Substitutions in a nanobody against 2-amino-4-hydroxy-6-hydroxymethyldihydropteridine diphosphokinase

The target, from Gammaproteobacteria: MSPVSFKHLVHVGVGSNVEREHNIRCGVNALRERFKNVVMSTVYESAAVGFNGDPFYNLVVRFETELGIEALGVTLRQIEDVHHRDRTLSSFGPRTLDIDLLLYDDVVLQQGRLQLPRDEIEKNAFVLRPLAELSGDLVHPLRDKSLSIMWLQFDQTQQPLTTVEFEW

The starting nanobody, numbered sequentially along its chain: EVQLVESGGGVVQPGGSLRLSCAASGSSVSINLMAWYRQAPGKQRELVALIFTNGGTWSADSVKGRFTISRVNAKDTVYLQMNSLRPEDTALYYCYMMRNVLGNAKDYWGQGTLVTVSS

Co-folded model of the target and the binder:
Amino acid sequence: MSPVSFKHLVHVGVGSNVEREHNIRCGVNALRERFKNVVMSTVYESAAVGFNGDPFYNLVVRFETELGIEALGVTLRQIEDVHHRDRTLSSFGPRTLDIDLLLYDDVVLQQGRLQLPRDEIEKNAFVLRPLAELSGDLVHPLRDKSLSIMWLQFDQTQQPLTTVEFEW
Amino acid sequence: EVQLVESGGGVVQPGGSLRLSCAASGSSVSINLMAWYRQAPGKQRELVALIFTNGGTWSADSVKGRFTISRVNAKDTVYLQMNSLRPEDTALYYCYMMRNVLGNAKDYWGQGTLVTVSS
Repeated sequence: MSPVSFKHLVHVGVGSNVEREHNIRCGVNALRERFKNVVMSTVYESAAVGFNGDPFYNLVVRFETELGIEALGVTLRQIEDVHHRDRTLSSFGPRTLDIDLLLYDDVVLQQGRLQLPRDEIEKNAFVLRPLAELSGDLVHPLRDKSLSIMWLQFDQTQQPLTTVEFEW
Repeated sequence: EVQLVESGGGVVQPGGSLRLSCAASGSSVSINLMAWYRQAPGKQRELVALIFTNGGTWSADSVKGRFTISRVNAKDTVYLQMNSLRPEDTALYYCYMMRNVLGNAKDYWGQGTLVTVSS
């Protein structure tokens, strides 16, 4: 009898406001090369949150991994760093690709800057909408509500999103 | 393109019942999240009930036990059975679909059907 492998269901937020289409495509392709069963949400355009800046493209990506949370975090940071450094090899620039861990199974964890479930799920339409699209039946482990219910009850008028026709 | 057409609204006395219908065209109710919202005069639109693609249902606490969402896939129709109606249920009721095409999700709304509960 073969041992049952441990697979974890992971959701990450992916965003960019610098060469958005290119960086989103490169970042998601890196995820697809590294992980299994990778599924992308609709891409949304939204205003920058917490600073003045160019609008973002944002999406959520769902995938499976056998990696633990620490090793997964290292892998995600490596993908971010490669794209940032590749884009700025000859110049200084801001970060061009953000990949944020949102959910790792139903794990609840607060350890330094690592927070699961990520609080932006409850606060930001550009996280919650695409997350509910992919995994609307999942129950948020701290709110005891499905992600679809959370989205459908979210005050969408304060954080408008525009759907982006995006080809992979 | 997806269209949602509501019907079944009207005037009813407190304690009465109504069944709202939402006929969908352009996509199937079986593969999309379907919901009913309502908007009372001067109030924000609120989620009333939803049915997931797997057939599971949810309803808001304010209507739990009185309202039931259902669907008939062969007719591409979603229903809201409203029992024990109260004056505070008076509202314009909207059908909603979140079309579940991964990478191309879209929201669709019906025009609404008016329910008035008065003695």

Every structure and binding outcome described here is a computational prediction, not a measurement.

Is binding to the target preserved, improved, or reduced following p.Phe52Leu in CDR2? Greatly improved, by prediction, and this candidate becomes the working design. Leucine rests against target Ser146, as phenylalanine did. Binder Thr53 and Asn54 now hydrogen-bond to target Asp137, and binder Leu33 meets target Ser148, although binder Tyr37 loses its bond to the backbone of target Leu152. The smaller side chain probably lets CDR2 settle closer to Asp137.

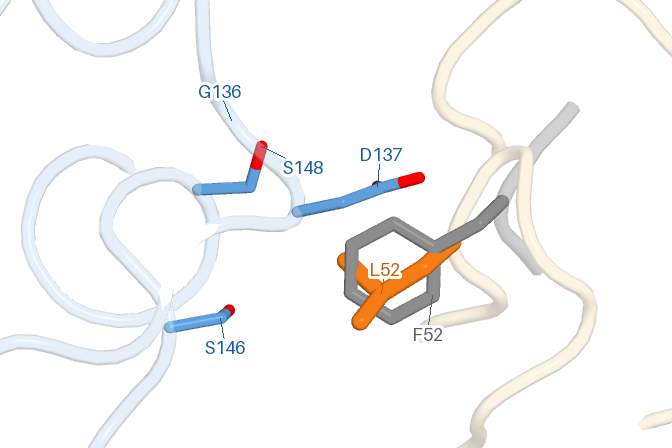
The p.Phe52Leu site, with the old side chain gray, the new one orange, and target Gly136, Asp137, Ser146 and Ser148 blue. Dashes in these pictures mark polar contacts in a single prediction; only those that persist from model to model count as bonds in the text.

Suppose p.Val101Leu were present in CDR3. Would the nanobody become a poorer binder? No, it is predicted to be about as good as before, and the working design is unchanged. Valine only grazes target Glu133 and leucine makes no lasting contact, so there seems to be little at stake.

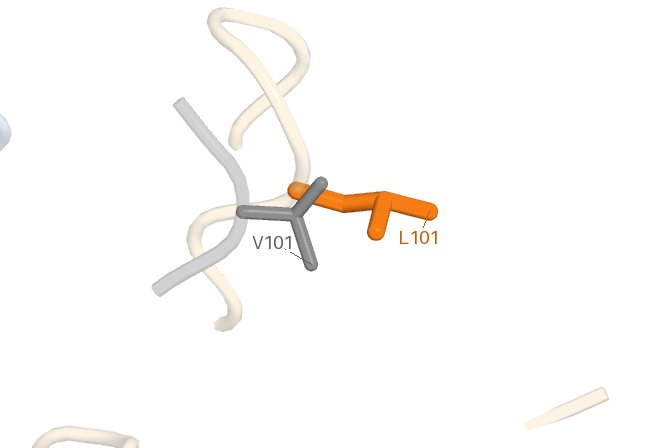
The p.Val101Leu site, with no target residue near enough to draw.

Does p.Asn54Phe in CDR2 render the binder less effective? Yes, far less effective in the model, so Asn54 stays. Asparagine lies against target Asp137 and bonds to it through the binder's backbone. Phenylalanine holds no stable contact, and a new one between binder Trp58 and target Gln153 does not compensate. A large nonpolar ring is probably a poor neighbor for the charged aspartate.

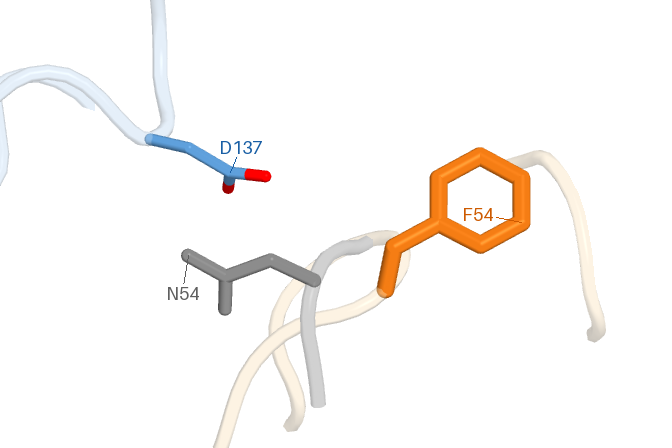
The p.Asn54Phe site beside target Asp137.

Would the p.Asn104Ser variant outcompete the working design for the target? No, it is predicted to lose by a wide margin and is set aside. Either residue at this CDR3 position bonds to target Thr42 through its own backbone, so the contacts do not explain the loss. The binder does shift on the target, which suggests that asparagine helps hold the loop's shape.

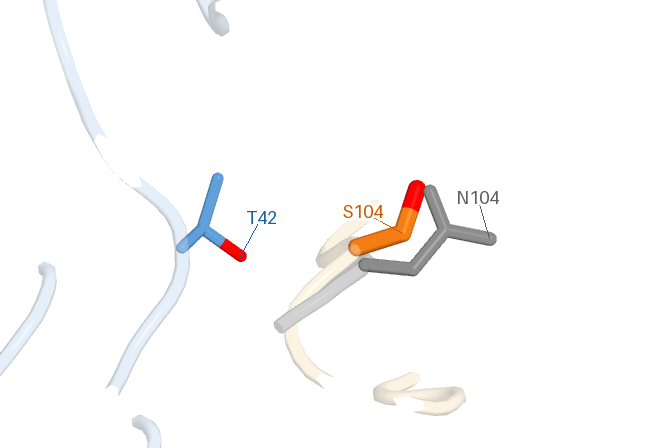
The p.Asn104Ser site beside target Thr42.

Is there any binding benefit from p.Leu52Ala? None. It is a large predicted liability, so leucine stays. Alanine gives up target Ser146 and only brushes target Asp137. Binder Tyr37 regains its bond to target Leu152, but binder Asn54 loses its backbone bond to Asp137. A methyl group is apparently too small to support CDR2 here.

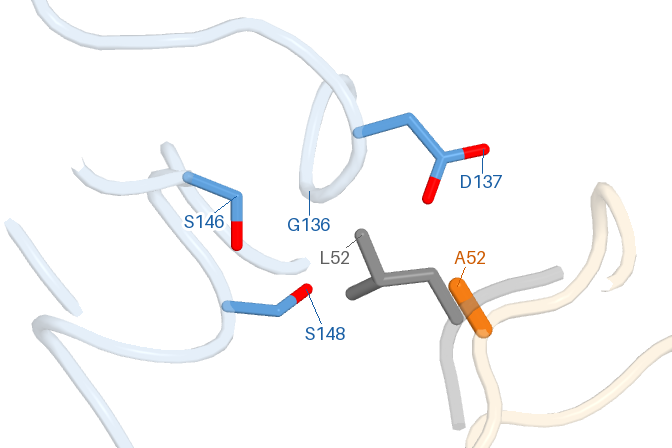
The p.Leu52Ala site with target Gly136, Asp137, Ser146 and Ser148.

Assume p.Leu102Pro were introduced in CDR3. Is binding predicted to drop? No, it is predicted to rise, and this becomes the working design. Proline keeps leucine's contact with target Val39 and adds target Leu134. Binder Met98 and Asn100 engage target Arg129, and binder Gly103 trades its hydrogen bond to target Thr42 for a backbone pairing with target Met40. Binder Leu33 leaves target Ser148. Proline may fix the loop in a useful turn while still offering a nonpolar surface.

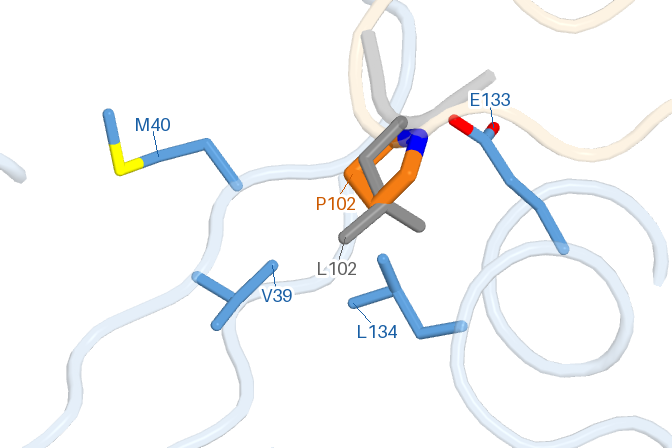
The p.Leu102Pro site with target Val39, Met40, Glu133 and Leu134.

Does p.Ala105Tyr in CDR3 preserve, improve, or reduce binding? It sharply reduces predicted binding and is discarded. Alanine sits against target Glu133, with its backbone bonded to target Thr42. Tyrosine keeps Glu133, reaches target Arg129 and hydrogen-bonds to target Trp151, but forfeits the Thr42 bond. Binder Met98 and Asn100 also lose their hold on Arg129, and Asn100 leaves Glu133. The ring seems to win its contacts by displacing its neighbors.

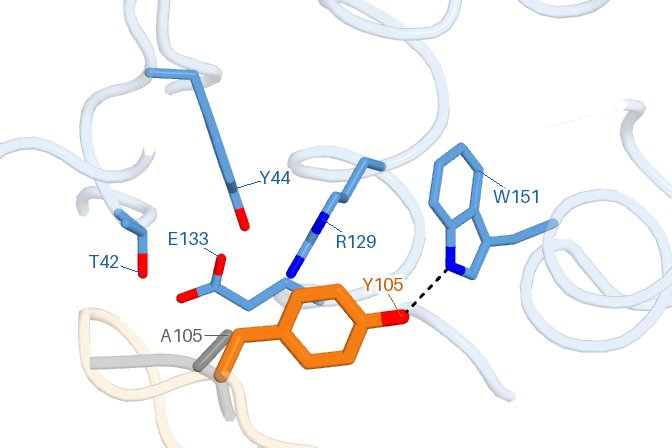
The p.Ala105Tyr site with target Thr42, Tyr44, Arg129, Glu133 and Trp151.

Suppose p.Leu50Ile in CDR2 and p.Asn100Gln in CDR3 were both present. Would this be a poorer binder? No, a better one by prediction, and both enter the working design. Isoleucine retains target Ile149 and adds target Leu152, nonpolar partners on one helix. The longer glutamine stays against target Glu133 but swaps asparagine's bond to target Arg129 for bonds to target Ser148 and the backbone of target Ala132. Binder Leu33 returns to Ser148, binder Leu52 meets Ile149, and the backbone of binder Thr53 bonds to target Asp137. Neither substitution is tested alone, so the credit cannot be divided.

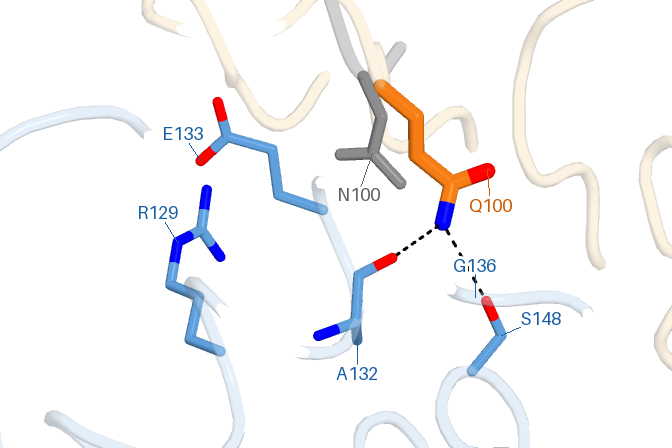
The p.Asn100Gln site with target Arg129, Ala132, Glu133, Gly136 and Ser148.

Does p.Leu52Ile make the binder less effective? No, it is predicted to be about equally effective, and leucine is kept. Isoleucine maintains the contact with target Ile149 and also touches target Asp137 and Ser148. The additions bring no clear gain, perhaps because a side chain of the same size already fills the space adequately.

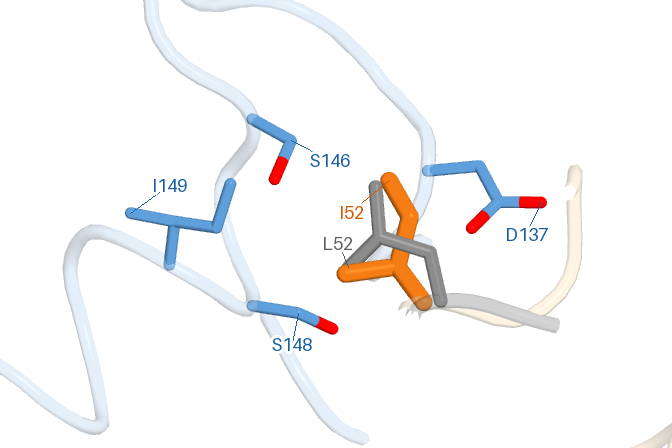
The p.Leu52Ile site with target Asp137, Ser146, Ser148 and Ile149.

Would the p.Leu52Val variant outcompete the working design? Plausibly not; the predictions look evenly matched, and leucine again remains. Valine is shorter but still meets target Ile149, so a modest branched side chain appears to be enough.

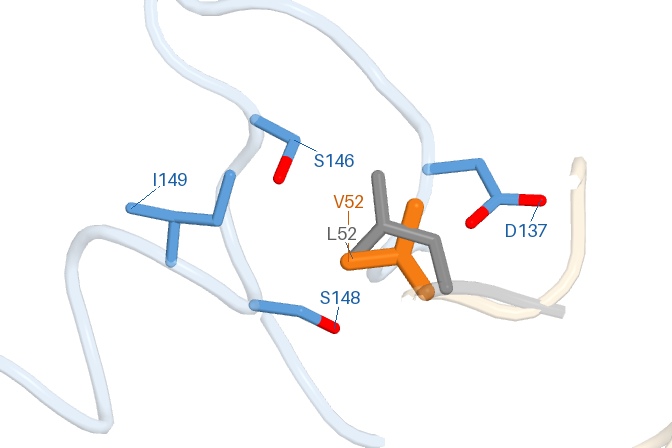
The p.Leu52Val site with target Asp137, Ser146, Ser148 and Ile149.

Is there any binding benefit from p.Thr53Lys in CDR2 together with p.Ala105Leu in CDR3? None. The pair is a large predicted liability and is dropped. Lysine lies against target Asp137 without threonine's hydrogen bonds, despite its complementary charge. Leucine keeps target Glu133, but its backbone bond moves from target Thr42 to target Arg129, which it also presses against. Binder Gln100 gains a bond to the Glu133 backbone, while binder Met98 loses Arg129 and Glu133, and binder Leu33 loses target Ser148. The disruption resembles that with tyrosine at 105, though either substitution could be responsible.

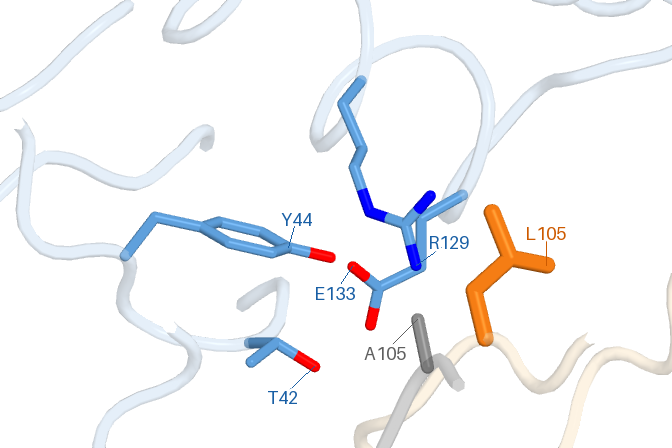
The p.Ala105Leu site with target Thr42, Tyr44, Arg129 and Glu133.

Assume p.Tyr96Ile and p.Asp107Lys were introduced in CDR3. Is binding predicted to drop? Yes, steeply, and neither is kept. In the working design, Tyr96 leans on target Leu152 and Asp107 forms a salt bridge with target Arg129. This candidate cannot be placed reliably on the target, so its contacts are unknown. Lysine may repel the arginine, and isoleucine may offer Leu152 too little surface, but their effects cannot be separated.

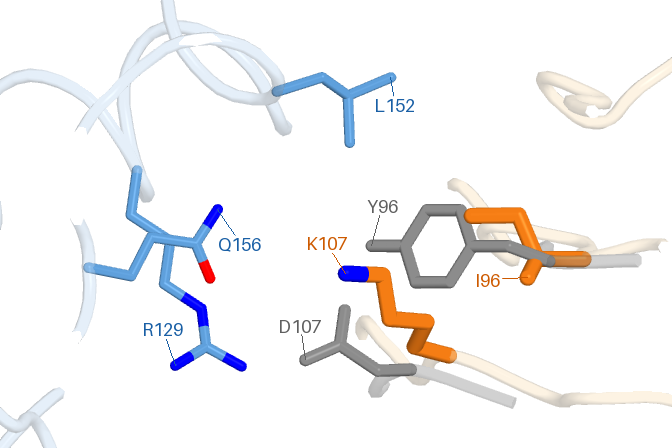
The p.Asp107Lys and p.Tyr96Ile sites with target Arg129, Leu152 and Gln156.

Is binding preserved, improved, or reduced following p.Ile50Tyr? Greatly reduced in the model, so isoleucine stays. Tyrosine touches the same target residues, Ile149 and Leu152, but the surroundings rearrange. Binder Tyr37, Tyr96 and Met98 gain contacts along that helix, whereas binder Leu33 loses target Ser148, Leu52 loses Ile149, and Thr53 loses its backbone bond to target Asp137. The bulkier ring probably pushes CDR2 out of position.

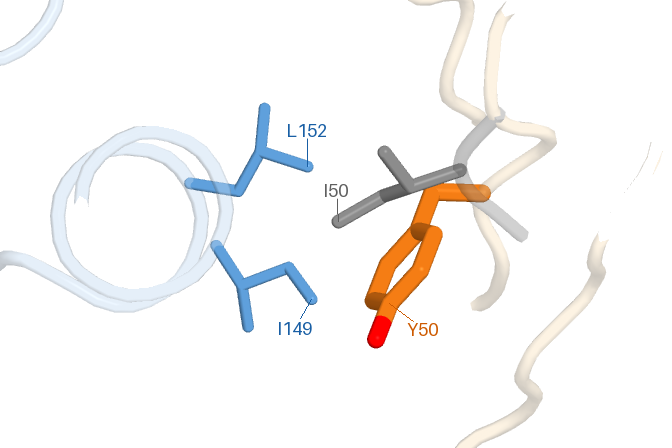
The p.Ile50Tyr site with target Ile149 and Leu152.

Suppose p.Leu52Phe restored the original residue. Would the nanobody become a poorer binder? Yes, a much poorer one by prediction, and leucine is retained. Phenylalanine still meets target Ile149, and binder Tyr37 regains its bond to target Leu152. However, binder Thr53 no longer bonds to target Asp137, and binder Leu33 leaves target Ser148. This largely mirrors the first candidate and supports the idea that the ring keeps CDR2 from settling.

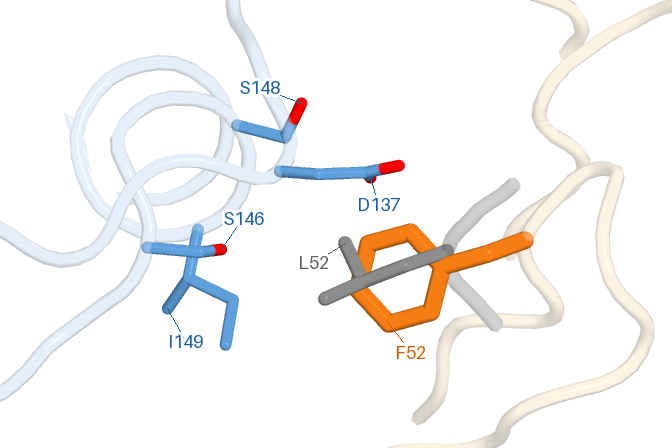
The p.Leu52Phe site with target Asp137, Ser146, Ser148 and Ile149.

Does p.Tyr96Leu render the binder less effective? Yes, it is predicted to be far less effective and is not adopted. Tyrosine lies against target Leu152, which leucine hardly reaches. Binder Met98 moves from target Arg129 to Leu152, while binder Leu52 loses target Ile149 and Thr53 loses its backbone bond to target Asp137. The broad aromatic side chain seems to steady the wider interface.

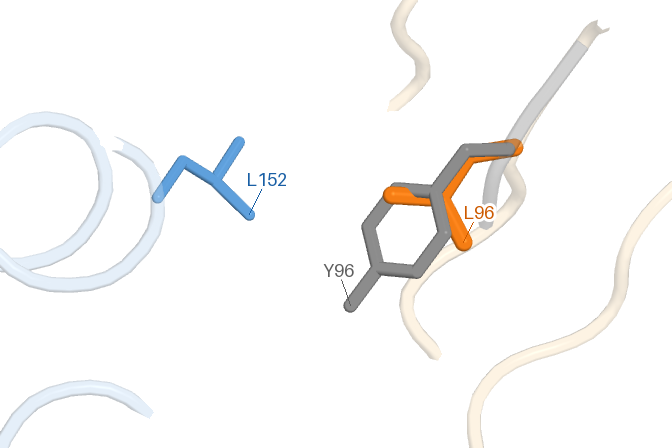
The p.Tyr96Leu site beside target Leu152.

The best design overall carries p.Leu50Ile, p.Phe52Leu, p.Asn100Gln and p.Leu102Pro. It is predicted to bind far better than the starting nanobody, with a confidently modelled interface.

Its sequence: EVQLVESGGGVVQPGGSLRLSCAASGSSVSINLMAWYRQAPGKQRELVAIILTNGGTWSADSVKGRFTISRVNAKDTVYLQMNSLRPEDTALYYCYMMRQVPGNAKDYWGQGTLVTVSS

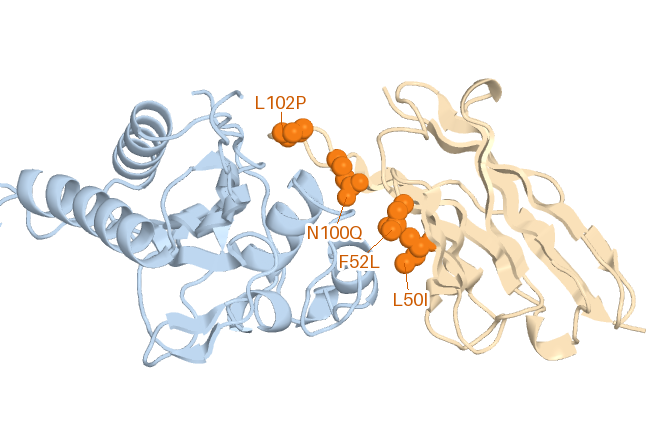
The final complex, with the target pale blue, the binder pale orange, and side chains that differ from the start as orange spheres.

What does this target want from a binder? The predictions favor nonpolar cover over target Ile149 and Leu152, supplied by binder Leu33, Leu47, Ile50, Leu52, Trp58 and Tyr96. Position 50 suits an aliphatic side chain, and 96 does best with its tyrosine. Position 52 accepts leucine, isoleucine or valine, with alanine apparently too small and phenylalanine too large. Beside it, small polar residues at 53 and 54 hydrogen-bond to target Asp137.

In CDR3, the predictions favor proline at 102 against target Val39 and Leu134, and a compact Gly103, Asn104 and Ala105 whose backbone bonds to target Thr42. Binder Met98 covers target Arg129 and Glu133, binder Gln100 reaches target Ala132 and Ser148, and acidic binder Asp107 pairs with Arg129, although the last two are changed only alongside other substitutions. Position 101 takes valine or leucine equally well.

The models argue against aromatic rings at 50, 52, 54 and 105, serine at 104 and leucine at 96, and less certainly against lysine at 53 or 107. A new contact is worth little in these predictions if it dislodges CDR2 from target Asp137 or CDR3 from target Thr42.